Student: This site offers an exposed tryptophan, several cysteines and a methionine-rich loop, with few charges nearby. How does a binder cover those greasy groups while satisfying the polar backbone between them?

The target is a DUF411 domain-containing protein from Gammaproteobacteria: MVVYMTPWCGCCKVWADQSEEAGFEVEIREVEALHPVKEELGVPTAMGSCHTAKIADYFVEGHVPFDDIKRLLDERPDARGLTVPGMPIGSPGMEQGDYRQAYNVYLVGHDGETEVYNHYPEIR

The starting design is a 64-residue minibinder: QKYFEELYNRIKNITLEEVRELVKEMREDGYEVQVNIMPDGKVYLWGWSPDPNKEDFAFELKLR

Predicted complex (target, then binder):
């Protein structure tokens, strides 16, 4: 798995370290700008996050839970990849105690349309 | 890229009021901005724009 990030992103590094702990082989690529990487991989502009990863023929955008990446690789849908837009509090790499913001993991189709792949409810 | 590096070095230790001012300024400049203020004093900023000429930014800052 290749993880693209800018040098100033601490939560991106946390997510990358966690992905290694989850059993992924990780190569970090520090880049000056993520926009060209996202454009090449087909990440929709409004569905972006602070880091962009590539694994097999998929993009994995942002703080995606590692079980959802494992499911993606097991199911191999005909799609561009997965995204968790932004930085939801409580997502992997963005932990804040026991709190979790509600958020979705989206599957991005080849036409750029999205559908809910998984949902994580709020935990107070 | 040099602009964001210089900005980061100026704000990497930031007050809460300065965070609010920065977010307001970036939004006025056409960015969508997310800010997470963490209990340990870390501040995460993520910004993007639909304008292809505006680079994304992602910063980890420290409250002072």
């Amino acid at each position: 798995m290749v993880v693209y990030m800018t040098p100033w992103c601490g939560c991106c590094k946390v997510w990358a370290d966690q992905s290694e702990e989850a059993g992924f082989e990780v190569e970090i690529r520090e880049v000056e700008a993520l926009h060209p990487v996202k454009e090449e991989l087909g990440v929709p502009t409004a569905m972006g996050s602070c880091h962009t990863a590539k694994i097999a023929d998929y993009f994995v955008e942002g703080h995606v839970p590692f079980d959802d990446i494992k499911r993606l690789l097991d199911e191999r849908p005909d799609a561009r990849g997965l995204t968790v837009p932004g930085m939801p509090i409580g997502s992997p790499g963005m932990e804040q105690g026991d709190y979790r913001q509600a958020y979705n993991v989206y599957l991005v189709g080849h036409d750029g349309e999205t559908e809910v792949y998984n949902h994580y409810p709020e935990i107070r | 890229q040099k602009y964001f590096e210089e900005l980061y070095n100026r704000i990497k230790n930031i007050t809460l009021e300065e965070v609010r001012e920065l977010v307001k300024e970036m939004r006025e400049d056409g960015y969508e901005v997310q800010v997470n203020i963490m209990p340990d004093g870390k501040v995460y900023l993520w910004g993007w724009s639909p304008d292809p000429n505006k680079e994304d930014f992602a910063f980890e800052l420290k409250l002072r």

Tutor: We can compare mutations to the binder, keeping the best design so far as the parent sequence. All the structures and outcomes here are computed, and none is measured.

Student: Round one changes Gln34 to Arg and Ile37 to Arg. Gln34 hydrogen-bonds to the target's Met87 backbone, while Ile37 grazes its Gln96. Could this weaken the interaction?

Tutor: Yes, it likely does, and no reliable pose emerges. Two long cations may suit this largely uncharged patch poorly.

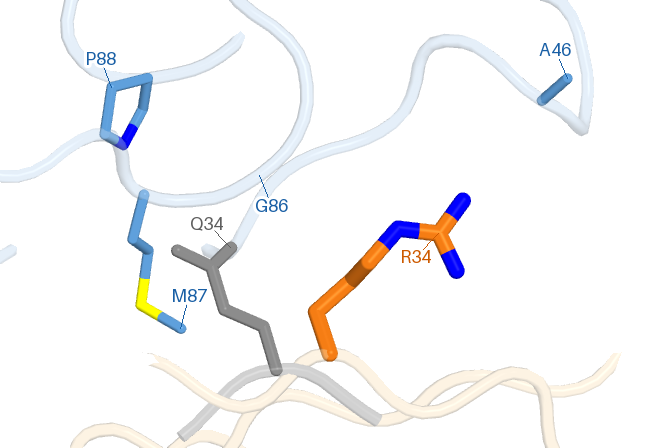
Gln34 to Arg near the target's Gly86, Met87 and Pro88, with the old side chain gray, the new one orange and target residues blue. Here and below, any dashes link polar atoms that lie close in one sampled model; the description keeps to bonds found in a majority of the models.

Student: Arg20 to Glu comes with Glu55 to Asp. Arg20 has no lasting contact, and Glu55 rests on the target's Ala33. Where does this land relative to the parent sequence?

Tutor: Above it in the predictions, so both carry forward. Asp55 still touches Ala33 and Glu20 makes no steady contact, leaving the gain unexplained.

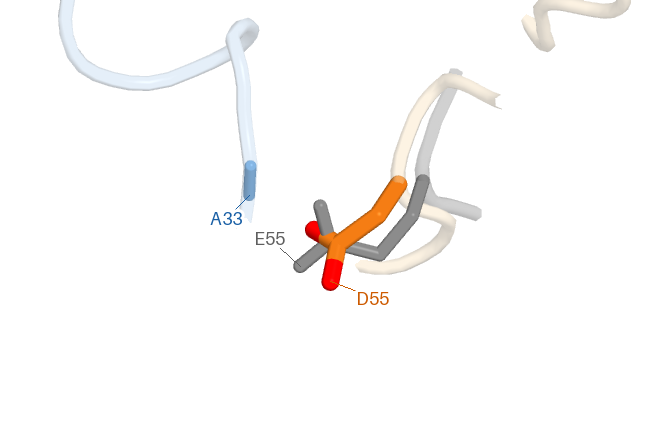
Glu55 to Asp beside the target's Ala33.

Student: Tyr44 lies against the target's Cys11, Met87 and Met94. Glu60 pairs backbones with the target's Trp8 and touches its Gly10. Tyr44 to Gln with Glu60 to Gln: good idea or bad?

Tutor: Predicted binding drops sharply, with no dependable pose. Losing the ring may cost packing here, but neither mutation is isolated.

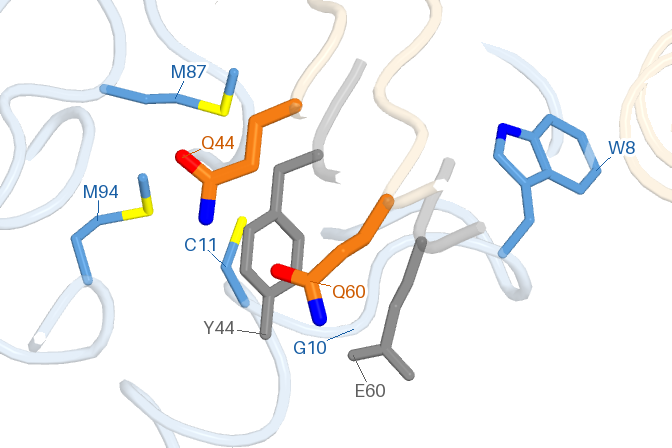
Tyr44 to Gln and Glu60 to Gln near the target's Trp8, Cys11, Met87 and Met94.

Student: Do Val33 to Leu, Pro39 to Asn and Glu60 to Gln favour binding? Val33 has no stable contact, Pro39 touches the target's Gln96, and Glu60 pairs with its Trp8.

Tutor: Strongly, by prediction, and all three join the parent sequence. Asn39 adds a backbone hydrogen bond to Gln96, perhaps because proline's constraint is gone. Gln60 keeps its pairing, and Leu33 has no steady contact. The binder's Asp56 trades a salt bridge with the target's Lys38 for a bond to the target's Leu34 backbone.

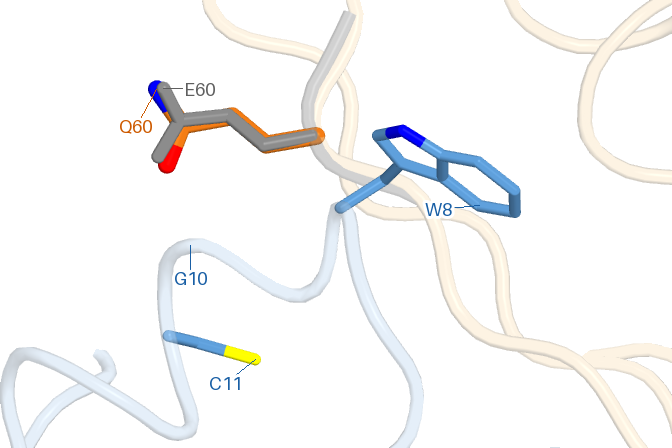
Glu60 to Gln beside the target's Trp8, Gly10 and Cys11.

Student: Tell me whether Glu5 to Asp, Asp55 to Glu and Ala58 to Ile leave binding better or worse. The old residues touch the target's Trp8, Ala33 and Cys9, respectively.

Tutor: Much worse, as modelled. Asp5 hydrogen-bonds to Trp8, Glu55 stays on Ala33, and Ile58 additionally reaches the target's Cys11, Cys50 and Met87. Yet Asp56 returns to its salt bridge and loses the Leu34 bond. Isoleucine may wedge the surfaces out of position.

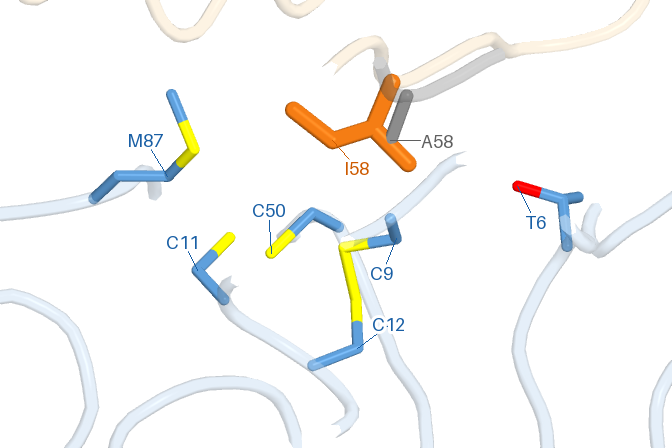
Ala58 to Ile among the target's Cys9, Cys11, Cys50 and Met87.

Student: Could Glu5 to Phe, Tyr8 to Val and Ala58 to Arg weaken the interaction? The first two positions contact the target's Trp8, and Ala58 its Cys9.

Tutor: Yes, probably severely, and the pose is uncertain. Valine offers less surface to tryptophan, and arginine may crowd the cysteines.

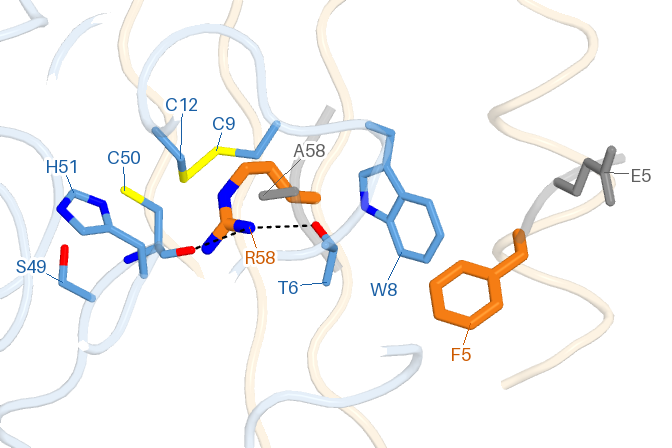
Ala58 to Arg and Glu5 to Phe near the target's Trp8, Cys9 and Cys50.

Student: Phe4 leans on the target's Trp8, and Gln60 pairs with that residue's backbone. Where does Phe4 to Gln with Gln60 to Trp land?

Tutor: Far below the parent sequence in the predictions. Both keep their contacts, though Asp56 leaves the target's Leu34. Reduced nonpolar cover for Trp8 could contribute.

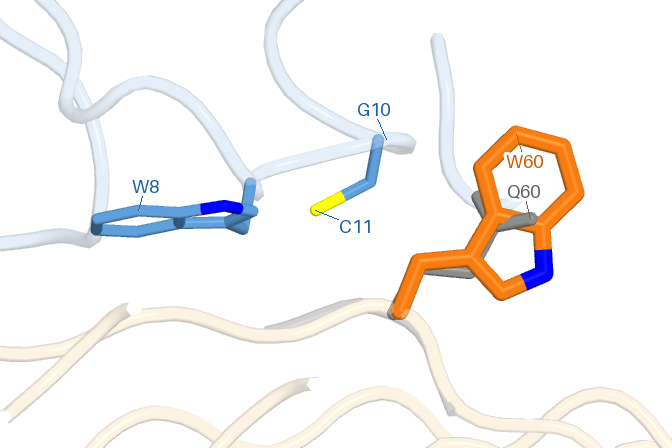
Gln60 to Trp beside the target's Trp8, Gly10 and Cys11.

Student: Is Tyr44 to Trp with Ala58 to His a good idea? Tyr44 covers the target's Cys11, Met87 and Met94, and Ala58 meets its Cys9.

Tutor: Predicted affinity falls steeply, without a trustworthy pose. Both side chains grow, so crowding is plausible.

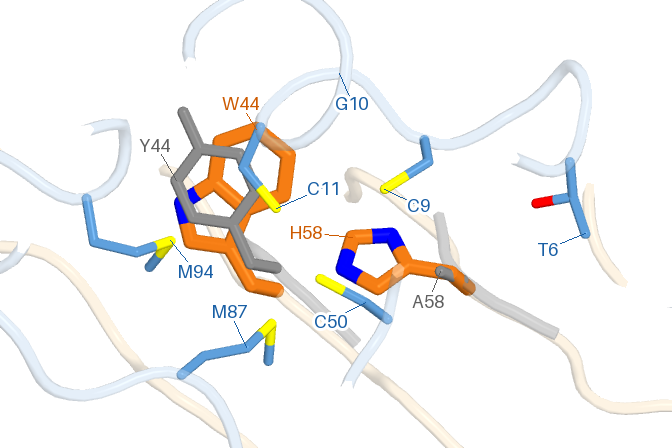
Ala58 to His and Tyr44 to Trp near the target's Cys9, Cys11, Met87 and Met94.

Student: Asn39 and Gln60 make backbone bonds to the target's Gln96 and Trp8. Does reverting Asn39 to Pro and Gln60 to Glu favour binding?

Tutor: It is predicted to disfavour it heavily. Pro39 loses the Gln96 bond, while Glu60 keeps its pairing. Leu33 remains, so round four's gain seems to need Asn39, Gln60 or both.

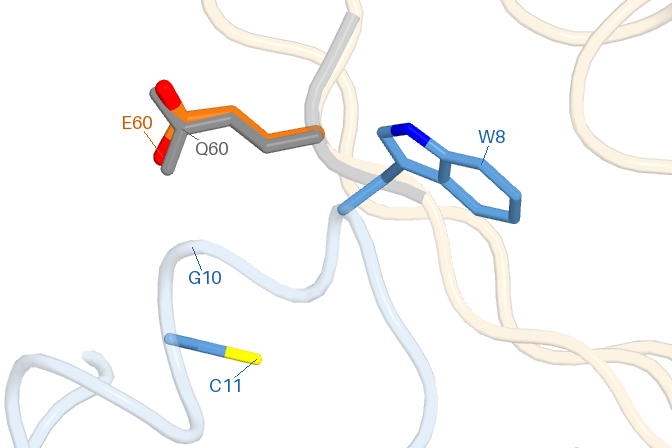
Gln60 to Glu beside the target's Trp8, Gly10 and Cys11.

Student: Better or worse with Phe4 to Ile and Asp55 to His? Those positions touch the target's Trp8 and Ala33.

Tutor: Much worse, computationally. Ile4 still meets Trp8, while His55 shifts to the target's Glu32. An aromatic ring may suit tryptophan better, though either mutation could be responsible.

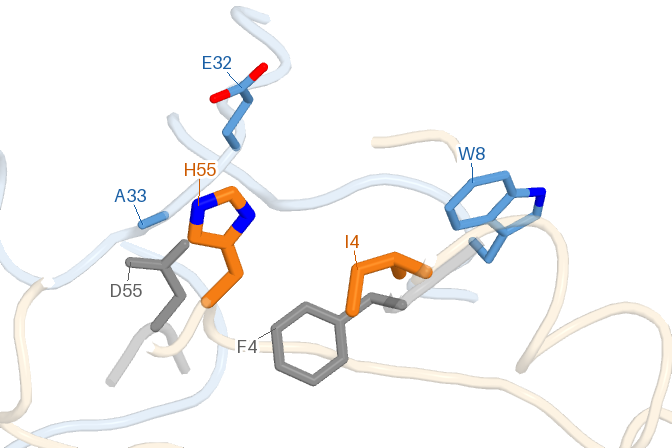
Asp55 to His and Phe4 to Ile near the target's Trp8, Glu32 and Ala33.

Student: Could Phe4 to Lys and Gln34 to Val weaken things? Phe4 meets the target's Trp8, and Gln34 touches its Gly86 and bonds to its Met87 backbone.

Tutor: Yes, likely by a lot. Lys4 stays against Trp8 and Val34 against Met87, but valine's side chain cannot hydrogen-bond, which probably matters.

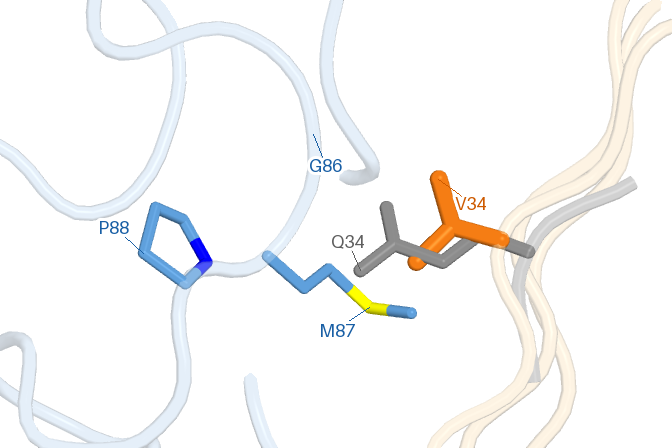
Gln34 to Val beside the target's Gly86, Met87 and Pro88.

Student: Where do Glu5 to Met and Asn36 to Leu land? Glu5 contacts the target's Trp8, while Asn36 bonds to its Met87 backbone and touches its Ile89 and Met94.

Tutor: Far lower, as predicted. Met5 only brushes Trp8. Leu36 packs against Met87 and Ile89 without the bond, suggesting that even this greasy loop needs polar partners.

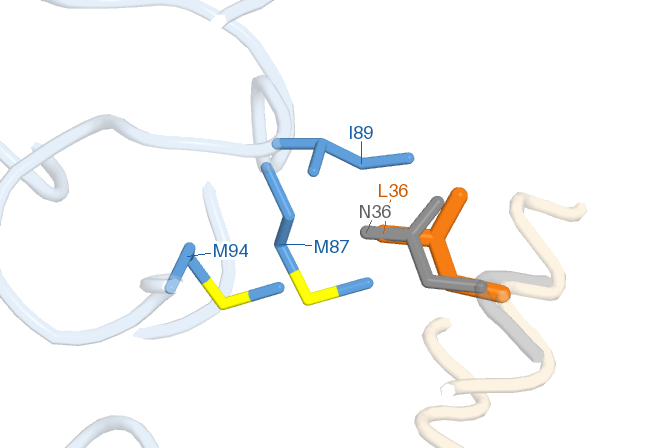
Asn36 to Leu among the target's Met87, Ile89 and Met94.

Student: Met38 touches the target's Ile89, Met94 and Gln96, and Tyr44 its Cys11, Met87 and Met94. Met38 to Phe with Tyr44 to Val: good or bad?

Tutor: Modelled binding drops greatly. Phe38 loses Ile89, Val44 retains only Met87, and the binder's Asn36 loses its Met87 bond. A rigid ring and a short branch may fit this surface poorly.

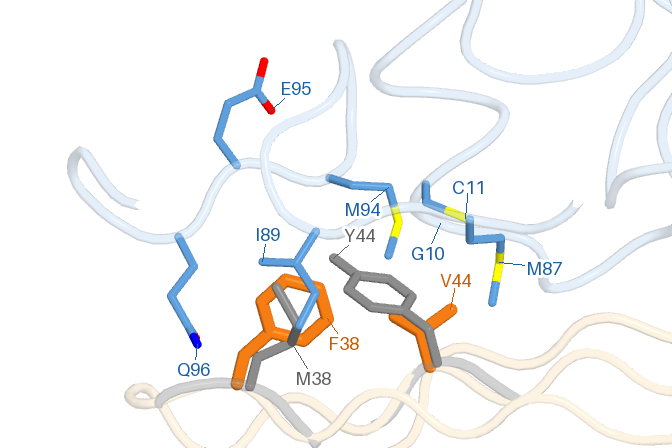
Met38 to Phe and Tyr44 to Val near the target's Cys11, Met87, Ile89, Met94 and Gln96.

Student: Do Asn36 to Trp and Asp56 to Gln favour binding? Asn36 bonds to the target's backbone at Met87, and Asp56 at Leu34 and His35.

Tutor: They are expected to disfavour it strongly, and no convincing pose appears. Tryptophan may be too bulky, and glutamine lacks aspartate's charge.

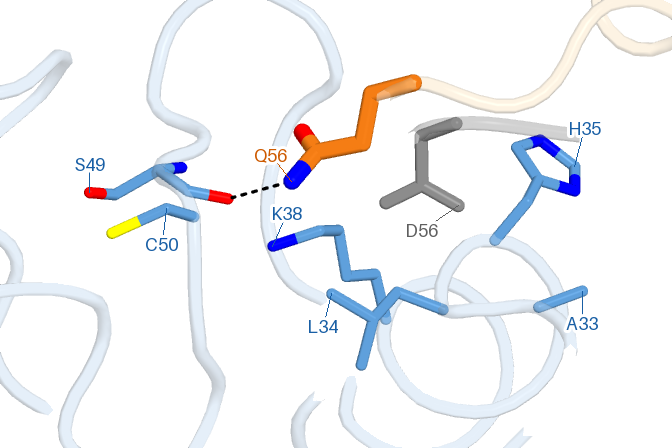
Asp56 to Gln near the target's Leu34, His35 and Lys38.

Student: Better or worse with Tyr44 to Ile and Asp55 to Asn? Tyr44 spans the target's Cys11 and both nearby methionines, and Asp55 touches its Ala33.

Tutor: Worse, by prediction. Ile44 keeps the methionines but loses Cys11, although Gln60 gains a bond to that cysteine's backbone. Asn55 still touches Ala33, so its lost charge or the lost packing may be the cost.

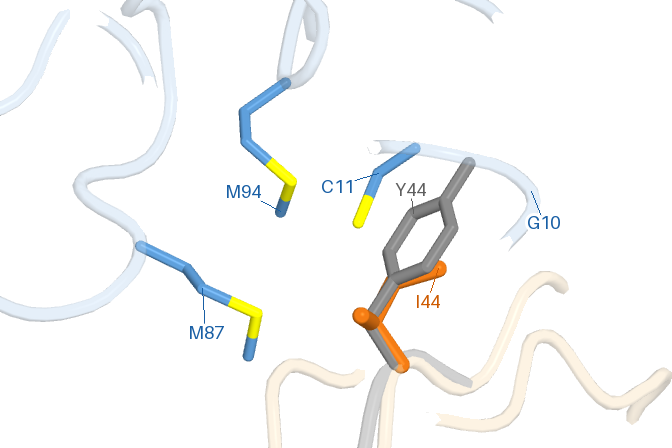
Tyr44 to Ile near the target's Cys11, Met87 and Met94.

Student: Could Asp55 to Gln and Phe59 to Trp weaken the interaction? They start against the target's Ala33 and Trp8.

Tutor: Yes, they likely do. Trp59 stays on Trp8, while Gln55 only skims the target's Glu32 and Ala33. That loop may prefer a shorter residue.

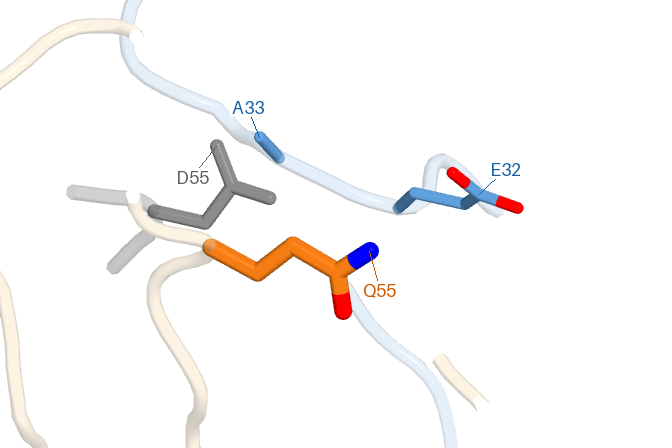
Asp55 to Gln beside the target's Glu32 and Ala33.

Student: Where do Gln34 to Ser, Pro52 to Tyr and Asp55 to Trp land? Gln34 bonds to the target's Met87, Pro52 grazes its His35, and Asp55 meets its Ala33.

Tutor: Far below the parent sequence, as computed. Trp55 keeps Ala33, Tyr52 finds no steady partner, and Ser34 scarcely reaches Met87. Serine is probably too short for the bond.

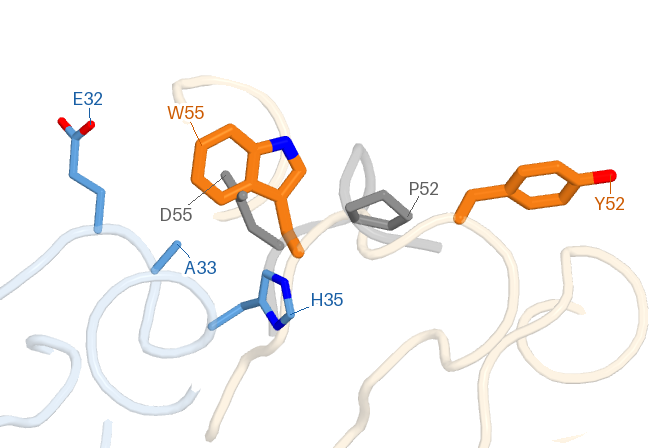
Asp55 to Trp and Pro52 to Tyr near the target's Glu32, Ala33 and His35.

Student: Tyr44 to Gln with Asp56 to Glu: good or bad? Tyr44 covers the target's Cys11, Met87 and Met94, and Asp56 bonds to its Leu34 and His35 backbone.

Tutor: Predicted affinity rises, and both are kept. Gln44 retains Cys11 and Met94, Glu56 forms a salt bridge with the target's Lys38, and the binder's Ile37 gains a backbone bond to the target's Gln96. Glutamate's reach may help, but that bridge also appears in poorer variants. Gln44 fares badly in round three, so its surroundings seem to matter.

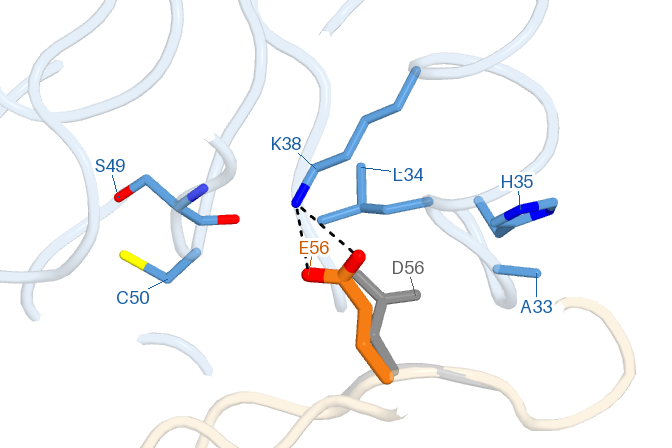
Asp56 to Glu near the target's Leu34, His35 and Lys38.

Student: Which design is best overall?

Tutor: That one, predicted to bind far better than the start, with a confidently modelled interface: QKYFEELYNRIKNITLEEVEELVKEMREDGYELQVNIMNDGKVQLWGWSPDPNKDEFAFQLKLR

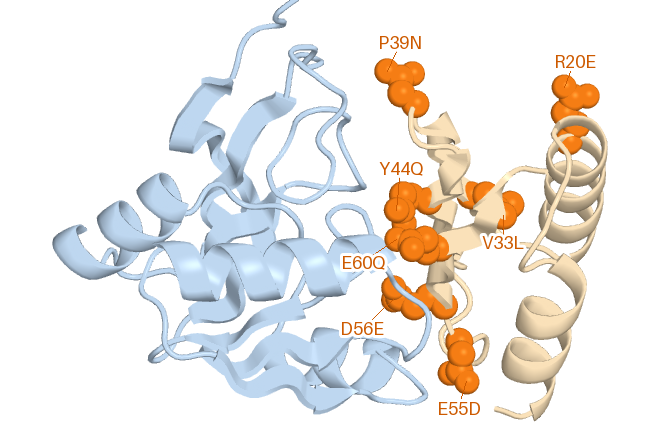
The final complex, with the target pale blue, the binder pale orange and side chains that differ from the start as orange spheres.

Student: What does this target want from a binder?

Tutor: The predictions favor backbone hydrogen bonds surrounded by well-fitted packing. The binder's Ala58 and Gln60 pair with the target's Cys9 and Trp8, while its Ile37 and Asn39 bond to the target's Gln96. The binder's Glu5, Tyr8 and Phe59 surround that tryptophan, and its Trp46 covers the target's Gly48 to Cys50 and Met87.

They also favor amides at binder positions 34 and 36 for the target's Met87 backbone, flexible Met38 and Gln44 against the target's Met94, and an acid at binder position 56 near the target's Lys38. Since mutations come in groups, the warnings are tentative: avoid bulk at binder position 58, proline at 39, and replacing Phe4, Asp55 or the amides at 34 and 36.